# Side-chain requirements of a minibinder against archaeal ribosomal protein uS9

The target was archaeal uS9, a protein of the small ribosomal subunit, of which the sequence used may represent one domain. Its site was largely helical, with leucine, methionine and valine side chains set among charged residues.

Target sequence: MVIETSGARKTAVARATIREGKGRIRINGVPIEIYQPELAKLKMMEPVMLAGDKISKIDISVNMRGGGVIGQAEAARTAISRALVDFFKDQDLEKTFKEYDRALLVNDVRKKLPKKPGGTGARKKKQKSYR

The binder was a 76-residue minibinder with two helices.

Starting sequence: HLSPEERRMKRKRQVIEAFKPTAKEITATAKRVKYLDDLVGRGKGSERELRRVERKLKRLFRKLIRFMAEWRRLIQ

Predicted complex (target, then binder):
Amino acid sequence: MVIETSGARKTAVARATIREGKGRIRINGVPIEIYQPELAKLKMMEPVMLAGDKISKIDISVNMRGGGVIGQAEAARTAISRALVDFFKDQDLEKTFKEYDRALLVNDVRKKLPKKPGGTGARKKKQKSYR
Amino acid sequence: HLSPEERRMKRKRQVIEAFKPTAKEITATAKRVKYLDDLVGRGKGSERELRRVERKLKRLFRKLIRFMAEWRRLIQ
């Protein structure tokens, strides 16, 4: 069984793929354990820590693009949280996420100005340099 | 009267409950570091206060690393 979810924050977008596995979590190909900076790692680790033992039963691969480093981490944490809830169909886990931080399950859609059909605004932001 | 398995489950919950407030404090403290760093870089604000909050953030990350290590051990 393979489930795919997404998350977004500002112009950052993340897509998580979850399947049965052995607790391996990769962010843009990098094991989460060595991901930098530490604040981004923490934000993505939040749903992982909250899920507890369930992590040992699955693998997650996250691909992120757009936005800044922290925005990407926020998008990824939402994608991961949704993937865990959808995969295990666990109401207690969903409740735990909501009590901890509702942003784990809900994208921030605070673009109150006229919204464009998908993608257009994010393309402007993609011109940030990579480091 | 708890079985070994029940003790392990209780410890797992305890680690997660300690992790939650630490994670939230790190987020808040990182925001304060960024704010103070910006002020000091513009010739405003207190370098002493910035360094104090930076040291606090380092202590919080060390605490977080201990929680992650304990959690990893408990879930194998």

All structures and outcomes described here were computational predictions, and none was measured in a laboratory. Each design was made from, and compared with, the baseline, meaning the best design up to that point.

## 1. p.Thr27Pro

Thr27, in helix 1 of the binder, only grazed target Lys43. In terms of predicted binding, p.Thr27Pro was a large step backward from the baseline. The variant could not be placed reliably on the target. Proline lacks a backbone amide hydrogen, so it probably disrupted the helix.

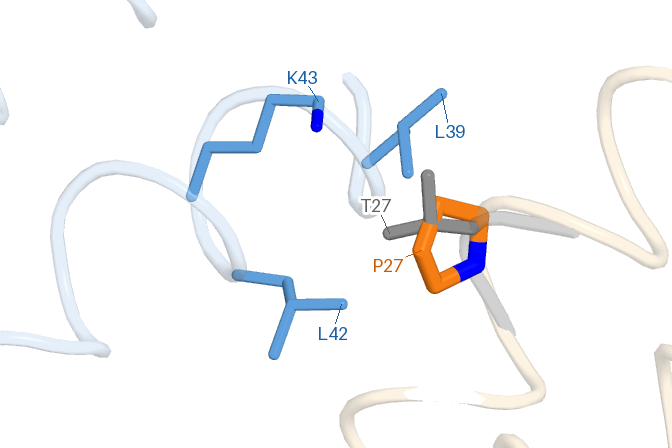
The p.Thr27Pro variant laid onto the baseline pose, with the old side chain in gray, the new one in orange, and target Leu39, Leu42 and Lys43 in blue. Throughout, dashed lines are the polar contacts of just the one model drawn; some don't hold up in repeat predictions, and the text doesn't count them.

## 2. p.Trp71Tyr

Trp71, in binder helix 2, rested against target Val48, Met49 and Ile55. Where p.Trp71Tyr was made, predicted affinity fell sharply. No dependable pose emerged, suggesting that this particular baseline relied on the broad nonpolar face of the indole ring.

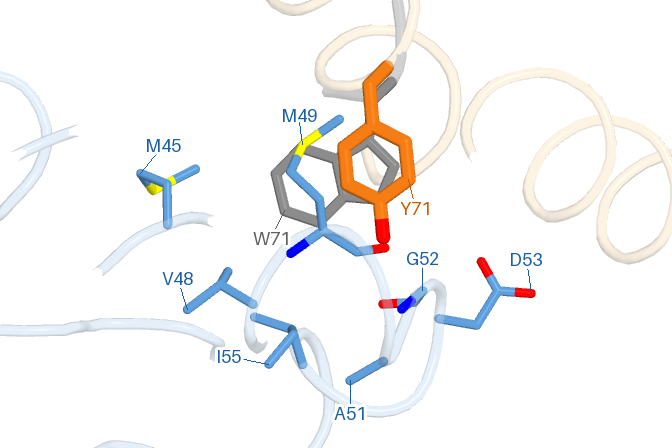
The p.Trp71Tyr variant laid onto the baseline pose, near target Val48, Met49 and Ile55.

## 3. p.Lys31Asp

Lys31, in binder helix 1, had no persistent contact with the target. The computed interface for p.Lys31Asp was better than that of the baseline, and the mutation was carried forward. Asp31 also lacked a partner, although binder Met68 gained packing against target Leu42. Removing positive charge from a very basic binder may have helped, but local contacts did not explain the gain.

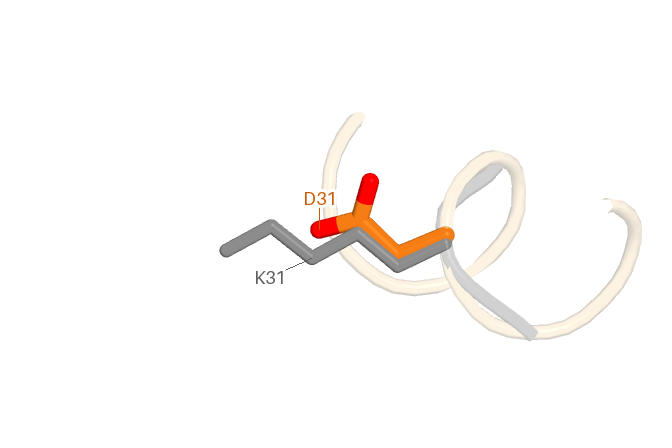
The site of p.Lys31Asp, with the old binder laid onto the new pose and no target residue near enough to draw.

## 4. p.Ile75Arg

Ile75, in the binder's C-terminal loop, brushed target Gly52, Asp53 and Ser56. The p.Ile75Arg variant was predicted to be less able to bind. Arg75 made only glancing contact with target Lys22, Gly23, Ile55 and Ser56. It formed no salt bridge, so its charge presumably offered nothing to replace the compact nonpolar side chain.

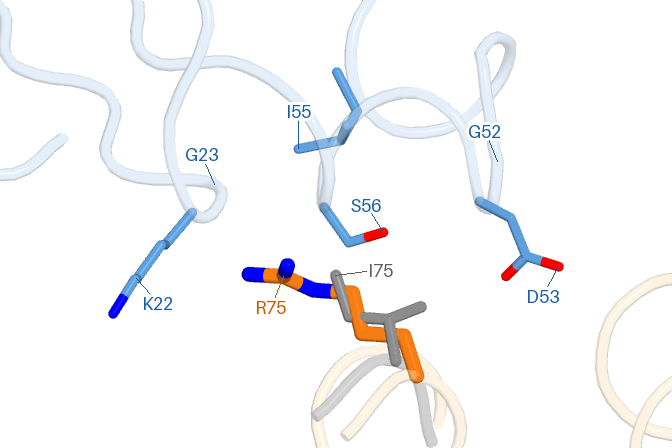
The p.Ile75Arg mutation beside target Lys22, Gly23, Gly52, Asp53, Ile55 and Ser56.

## 5. p.Arg42Asn

Binder Arg42, in helix 1, made no lasting contact with the target. Once p.Arg42Asn was introduced, the modelled interaction persisted essentially unaltered, and the baseline was retained. Asn42 was equally unengaged, consistent with a position that contributed little to the interface.

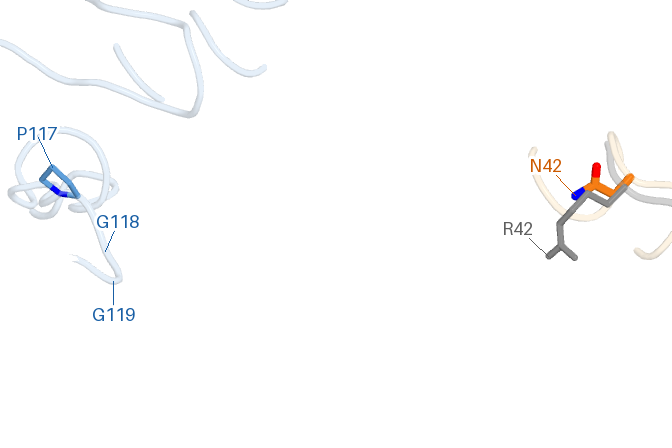
The p.Arg42Asn mutation near target Pro117, Gly118 and Gly119.

## 6. p.Asp37Tyr

Asp37, in binder helix 1, lay just within reach of target Lys128. Against the target, the p.Asp37Tyr variant was predicted to perform worse than the baseline. Tyr37 found no stable partner, and the binder shifted, with its Arg72 gaining a salt bridge to target Glu33. Losing a negative charge near the target's basic tail may have outweighed that gain.

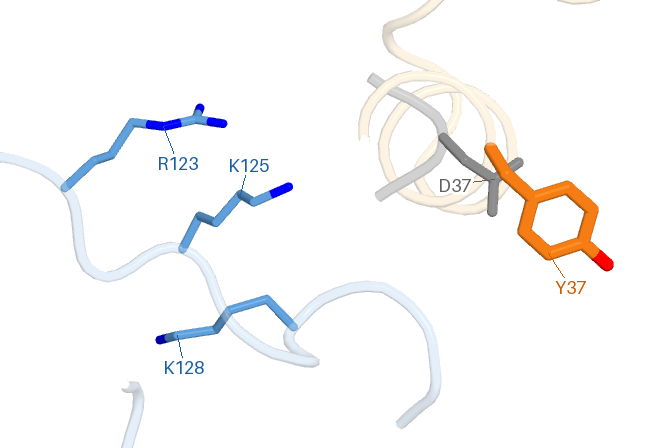
The p.Asp37Tyr mutation near target Arg123, Lys125 and Lys128.

## 7. p.Phe19Ile

Phe19, in binder helix 1, sat against target Leu42, Glu46 and Met49. For predicted binding, p.Phe19Ile was a major setback. No bound arrangement could be assigned with confidence. Isoleucine is hydrophobic but shorter and β-branched, and it probably could not cover the surface spanned by the flat ring.

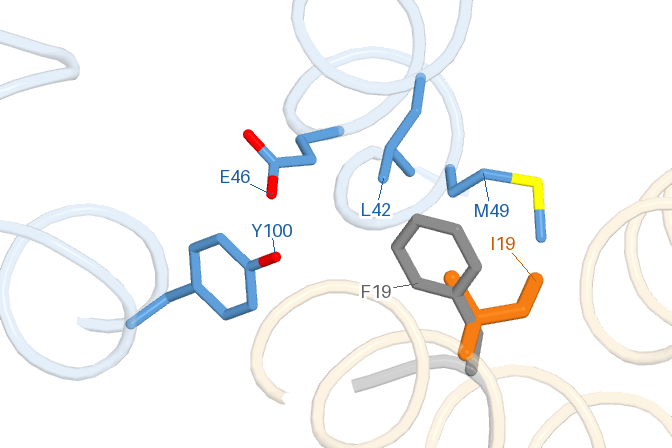
The p.Phe19Ile variant laid onto the baseline pose, with target Leu42, Glu46, Met49 and Tyr100.

## 8. p.Ile75Leu

Binder Ile75, lightly touching target Gly52, Asp53 and Ser56, was exchanged for its isomer. With p.Ile75Leu, expected affinity declined. Leu75 did pack against target Asp53, so the contacts offered no clear explanation. Since arginine had also fared worse, the shape of isoleucine may have mattered beyond its hydrophobicity.

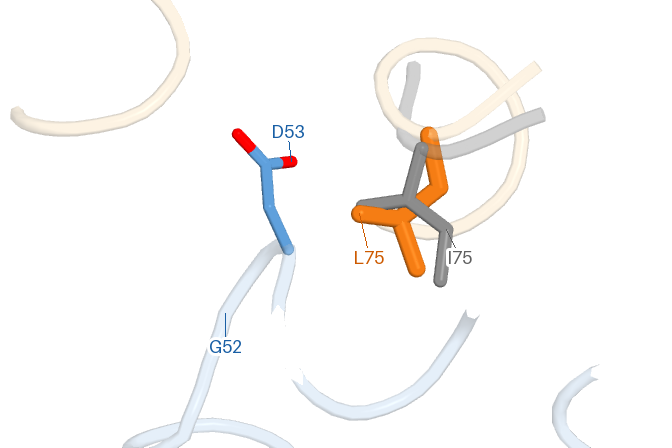
The p.Ile75Leu mutation beside target Gly52 and Asp53.

## 9. p.Glu54Arg

Glu54, in binder helix 2, lay against target Lys128 and formed a salt bridge with it. The computed interface for p.Glu54Arg was far worse than that of the baseline. Arg54 held no steady contact. The reversal removed an ion pair and probably added repulsion from the target's basic tail.

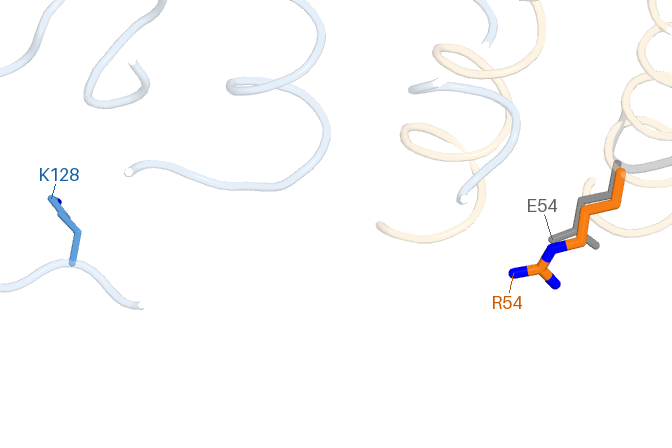
The p.Glu54Arg mutation with target Lys128.

## 10. p.Ile65Arg

Ile65, in binder helix 2, scarcely reached target Glu38. The p.Ile65Arg variant was predicted to be better able to bind, and it became the baseline. Arg65 formed a salt bridge with Glu38. The pose moved, separating binder Met68 from target Leu42 and binder Trp71 from target Ile55. Pairing a long cationic side chain with the carboxylate apparently more than repaid those losses.

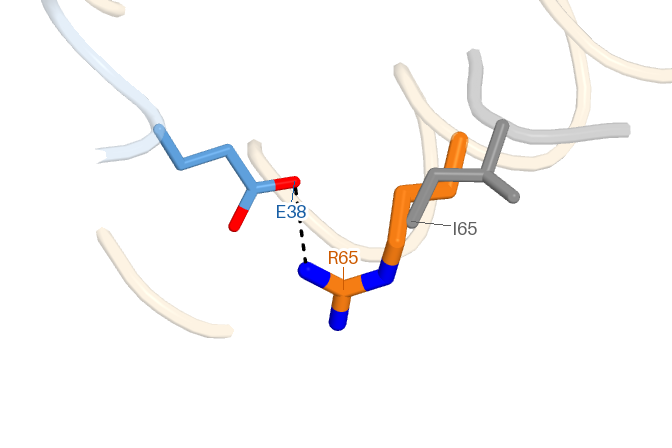
The p.Ile65Arg mutation with target Glu38.

## 11. p.Lys20Leu

Lys20, in binder helix 1, packed against target Leu50 and Tyr100. Once p.Lys20Leu was introduced, the modelled interaction weakened greatly. Leu20 kept both neighbours, but the binder shifted, and its Ala30 and Phe61 lost contact with target Leu39. A branched side chain may have fitted less easily than the slender, flexible lysine, disturbing packing further along the interface.

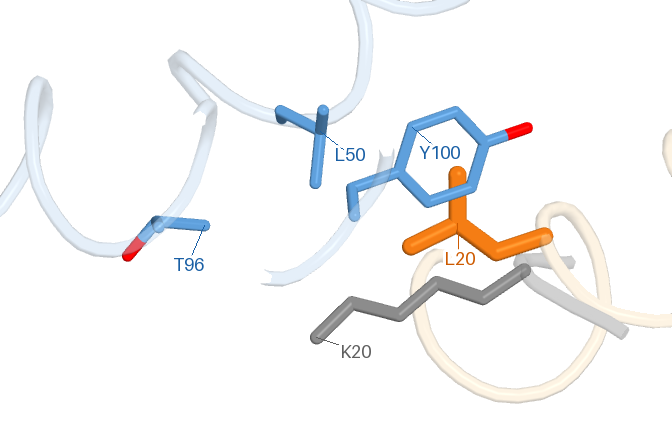
The p.Lys20Leu mutation among target Leu50, Thr96 and Tyr100.

## 12. p.Lys34Asp

Lys34, in binder helix 1, had no regular partner on the target. The p.Lys34Asp variant performed better than the baseline in prediction and replaced it. Asp34 formed salt bridges with target Lys115, Lys128 and Arg131 and also packed against the last, while binder Ala30 lost contact with target Leu39. A carboxylate plausibly complemented a basic cluster that lysine would have repelled.

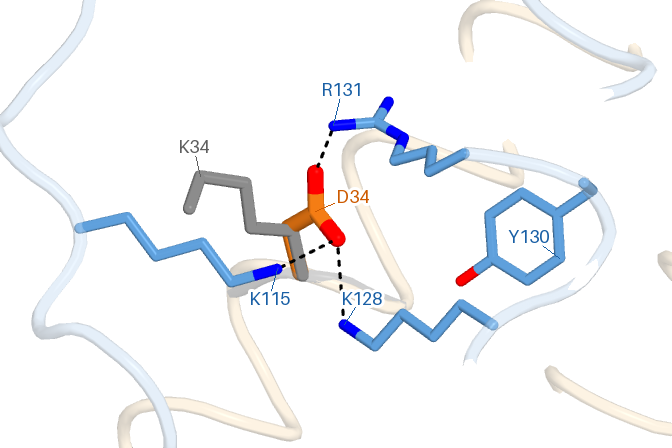
The site of p.Lys34Asp, with the old binder laid onto the new pose, near target Lys115, Lys128, Tyr130 and Arg131.

## 13. p.Phe61Arg

Phe61, in binder helix 2, contacted target Glu38, Leu39 and Tyr130. In terms of predicted binding, p.Phe61Arg was a long step backward. The variant had no reliable pose. Although Glu38 offered a possible charge partner, the position seemed to depend on nonpolar packing that arginine could not supply.

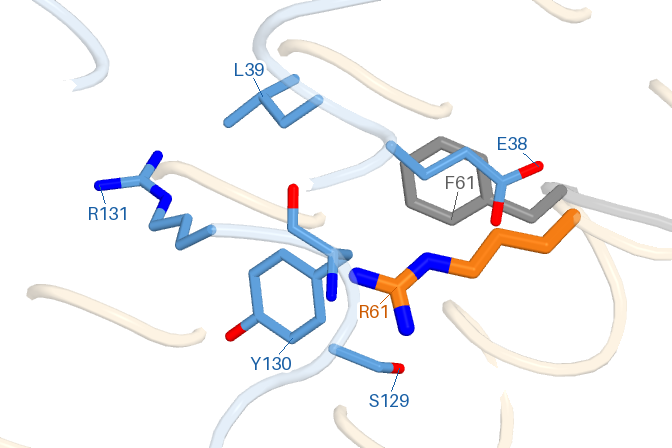
The p.Phe61Arg variant laid onto the baseline pose, near target Glu38, Leu39 and Tyr130.

## 14. p.Lys12Leu

Lys12, in binder helix 1, leaned on target Asp53 and formed a salt bridge with it. Where p.Lys12Leu was made, predicted affinity climbed, and the mutation joined the baseline. Leu12 packed against target Gly52 and Asp53. Binder Arg8 took over the salt bridge and binder Met9 added packing on Asp53, although binder Glu5 brought a like charge close to it. The gain probably came from extending the packing while keeping an ion pair.

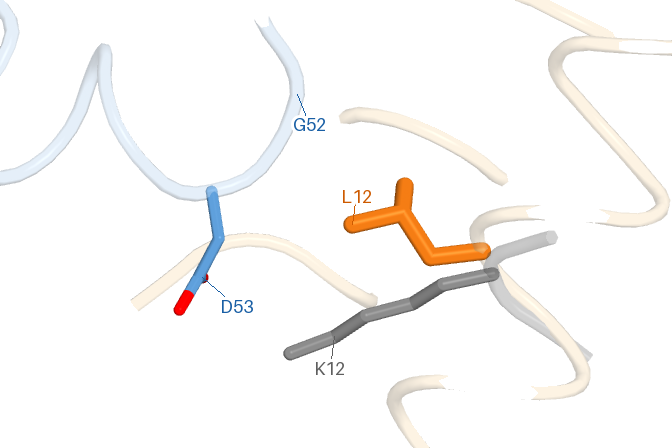
The p.Lys12Leu mutation beside target Gly52 and Asp53.

## 15. p.Phe19Arg

Binder Phe19 still lay against target Leu42, Glu46 and Met49. The p.Phe19Arg variant was expected to leave the binder far less able to bind. No credible placement was obtained. Burying a charge beside leucine and methionine would be costly, even near a glutamate, and together with the isoleucine result this suggested a need for the ring itself.

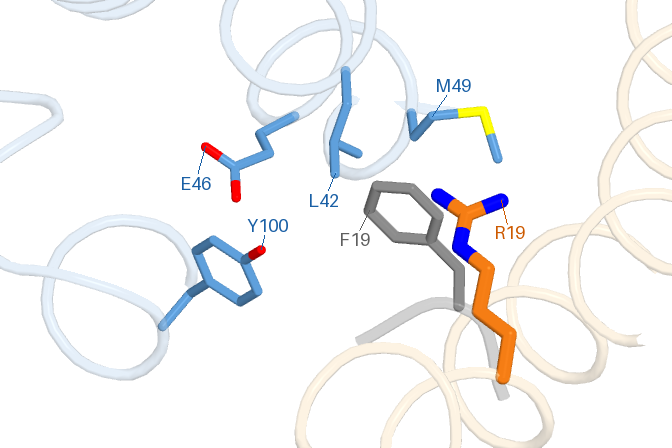
The p.Phe19Arg variant laid onto the baseline pose, with target Leu42, Glu46, Met49 and Tyr100.

## 16. p.Arg72Lys

Arg72, in binder helix 2, engaged target Glu33 through packing and a salt bridge. Once p.Arg72Lys was introduced, the modelled interaction remained about as strong, and arginine stayed in the baseline. Lys72 kept the salt bridge without the packing, implying that either cation could serve.

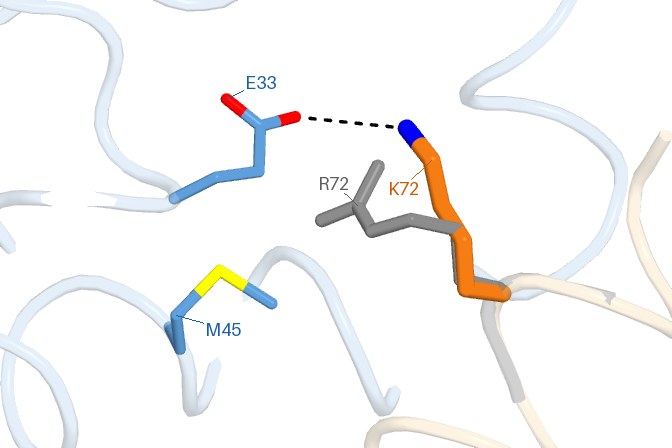
The p.Arg72Lys mutation near target Glu33 and Met45.

## 17. p.Lys20Phe

Binder Lys20, still against target Leu50 and Tyr100, was replaced by an aromatic residue. The p.Lys20Phe variant was predicted to perform worse than the baseline. Phe20 kept both contacts and added target Met49, but the pose shifted. Binder Phe19 and Trp71 reached target Met45, and binder Met68 reached target Glu33. Meanwhile, binder Leu12 left target Gly52, binder Ile16 left target Leu50, and binder Lys24 lost its hydrogen bond to the backbone of target Tyr100. As with leucine, a wider side chain appeared to displace useful contacts elsewhere.

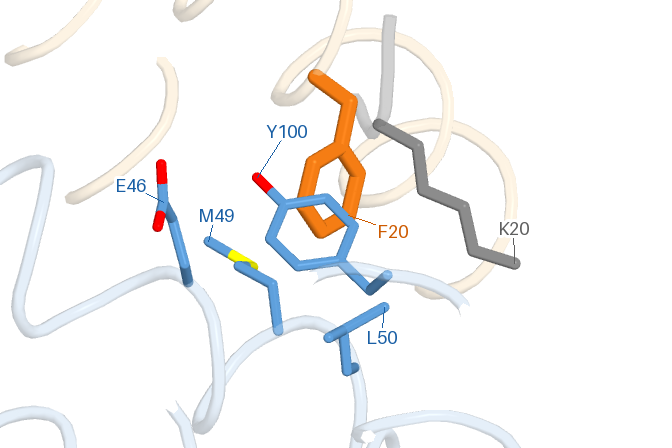
The p.Lys20Phe mutation among target Glu46, Met49, Leu50 and Tyr100.

## 18. p.Trp71Tyr

Binder Trp71 now packed against target Val48, Met49, Gly52 and Ile55 and hydrogen-bonded to the Met49 backbone. In terms of predicted binding, p.Trp71Tyr was neither a clear gain nor a loss, and it was not carried forward. Tyr71 kept the packing except at Ile55 and hydrogen-bonded to the Val48 and Gly52 backbones. Binder Asp37 gained a salt bridge with target Lys125, binder Gly41 formed a main-chain hydrogen bond with target Gly121, and binder Met68 lost contact with target Met49. The same mutation had been very damaging in design 2, so the intervening changes may have secured the interface enough to tolerate a smaller ring.

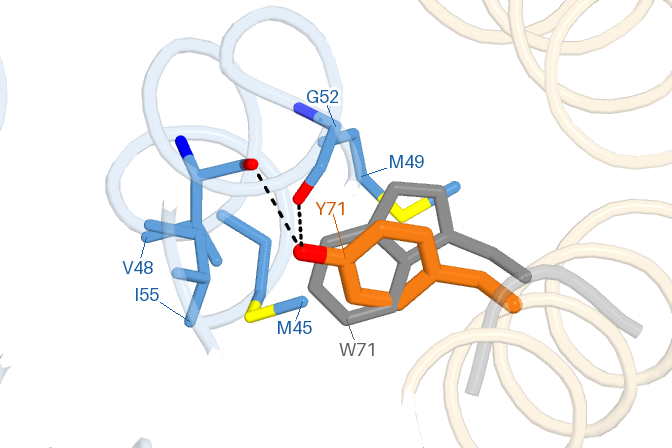
The p.Trp71Tyr mutation among target Met45, Val48, Met49, Gly52 and Ile55.

## 19. p.Trp71Phe

Binder Trp71, with the same packing and backbone hydrogen bond, was exchanged for a ring with no polar group. Where p.Trp71Phe was made, predicted affinity was roughly preserved, and the baseline stood. Phe71 packed against target Val48, Met49 and Gly52. Binder Arg72 gained a hydrogen bond to the backbone of target Gly23, while binder Met68 again left target Met49. In this background, aromatic packing seemed sufficient without a hydrogen bond from the ring.

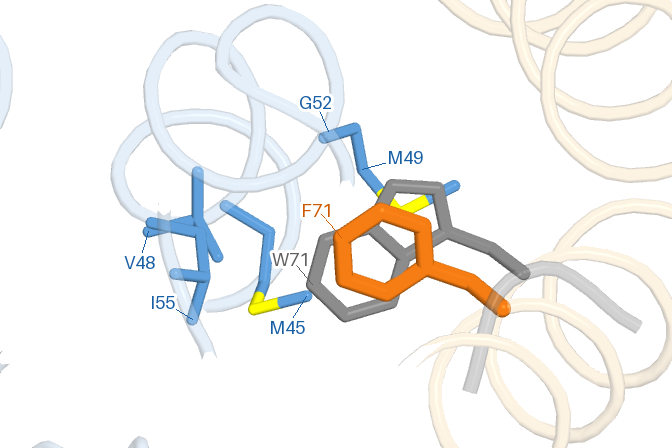
The p.Trp71Phe mutation among target Met45, Val48, Met49, Gly52 and Ile55.

## The best design and the preferences of the target

The best design was design 14, p.Lys12Leu + p.Lys31Asp + p.Lys34Asp + p.Ile65Arg. Its interface was modelled with confidence, and its predicted binding was far better than that of the starting design.

Final sequence: HLSPEERRMKRLRQVIEAFKPTAKEITATADRVDYLDDLVGRGKGSERELRRVERKLKRLFRKLRRFMAEWRRLIQ

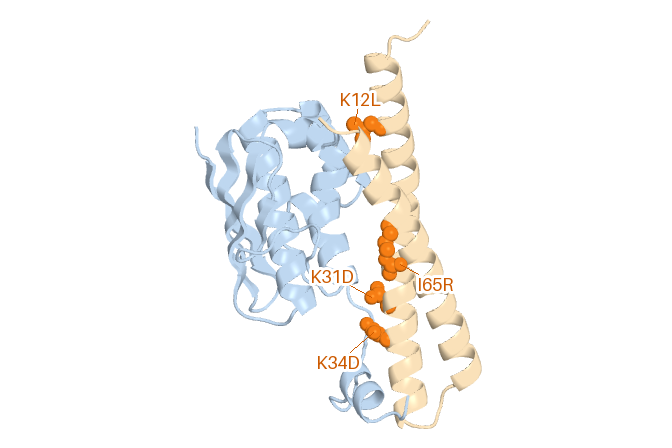
The final complex, with the target in pale blue, the binder in pale orange and the side chains that differ from the start as orange spheres.

The predictions favored a hydrophobic core laid along the target surface formed by Leu39, Leu42, Met45, Val48, Met49 and Leu50. On the binder, this meant phenylalanine at positions 19 and 61 and an aromatic ring at 71, supported by Ile16, Ile26, Leu64 and Met68. Tryptophan was the safest choice at 71, since tyrosine matched it only in the improved background, the only one in which phenylalanine was tried. Leucine was preferred at 12, isoleucine at 75 and flexible lysine at 20.

Around that core, the predictions favored complementary charge. Binder positions 65 and 72 suited cations facing target Glu38 and Glu33, whereas positions 34, 37 and 54 suited acids near the target's basic tail. Those tail contacts varied between models, and the Asp34 salt bridges were not among the final design's contacts, so overall charge may have mattered more than any single pair. Aspartate was also favored at 31, without a direct contact.

The changes to avoid, by the same predictions, were proline within helix 1 at position 27, loss of the ring at 19 or 61, a positive charge at 54, and wider hydrophobic side chains at 20, which kept their local contacts but moved the binder on its site.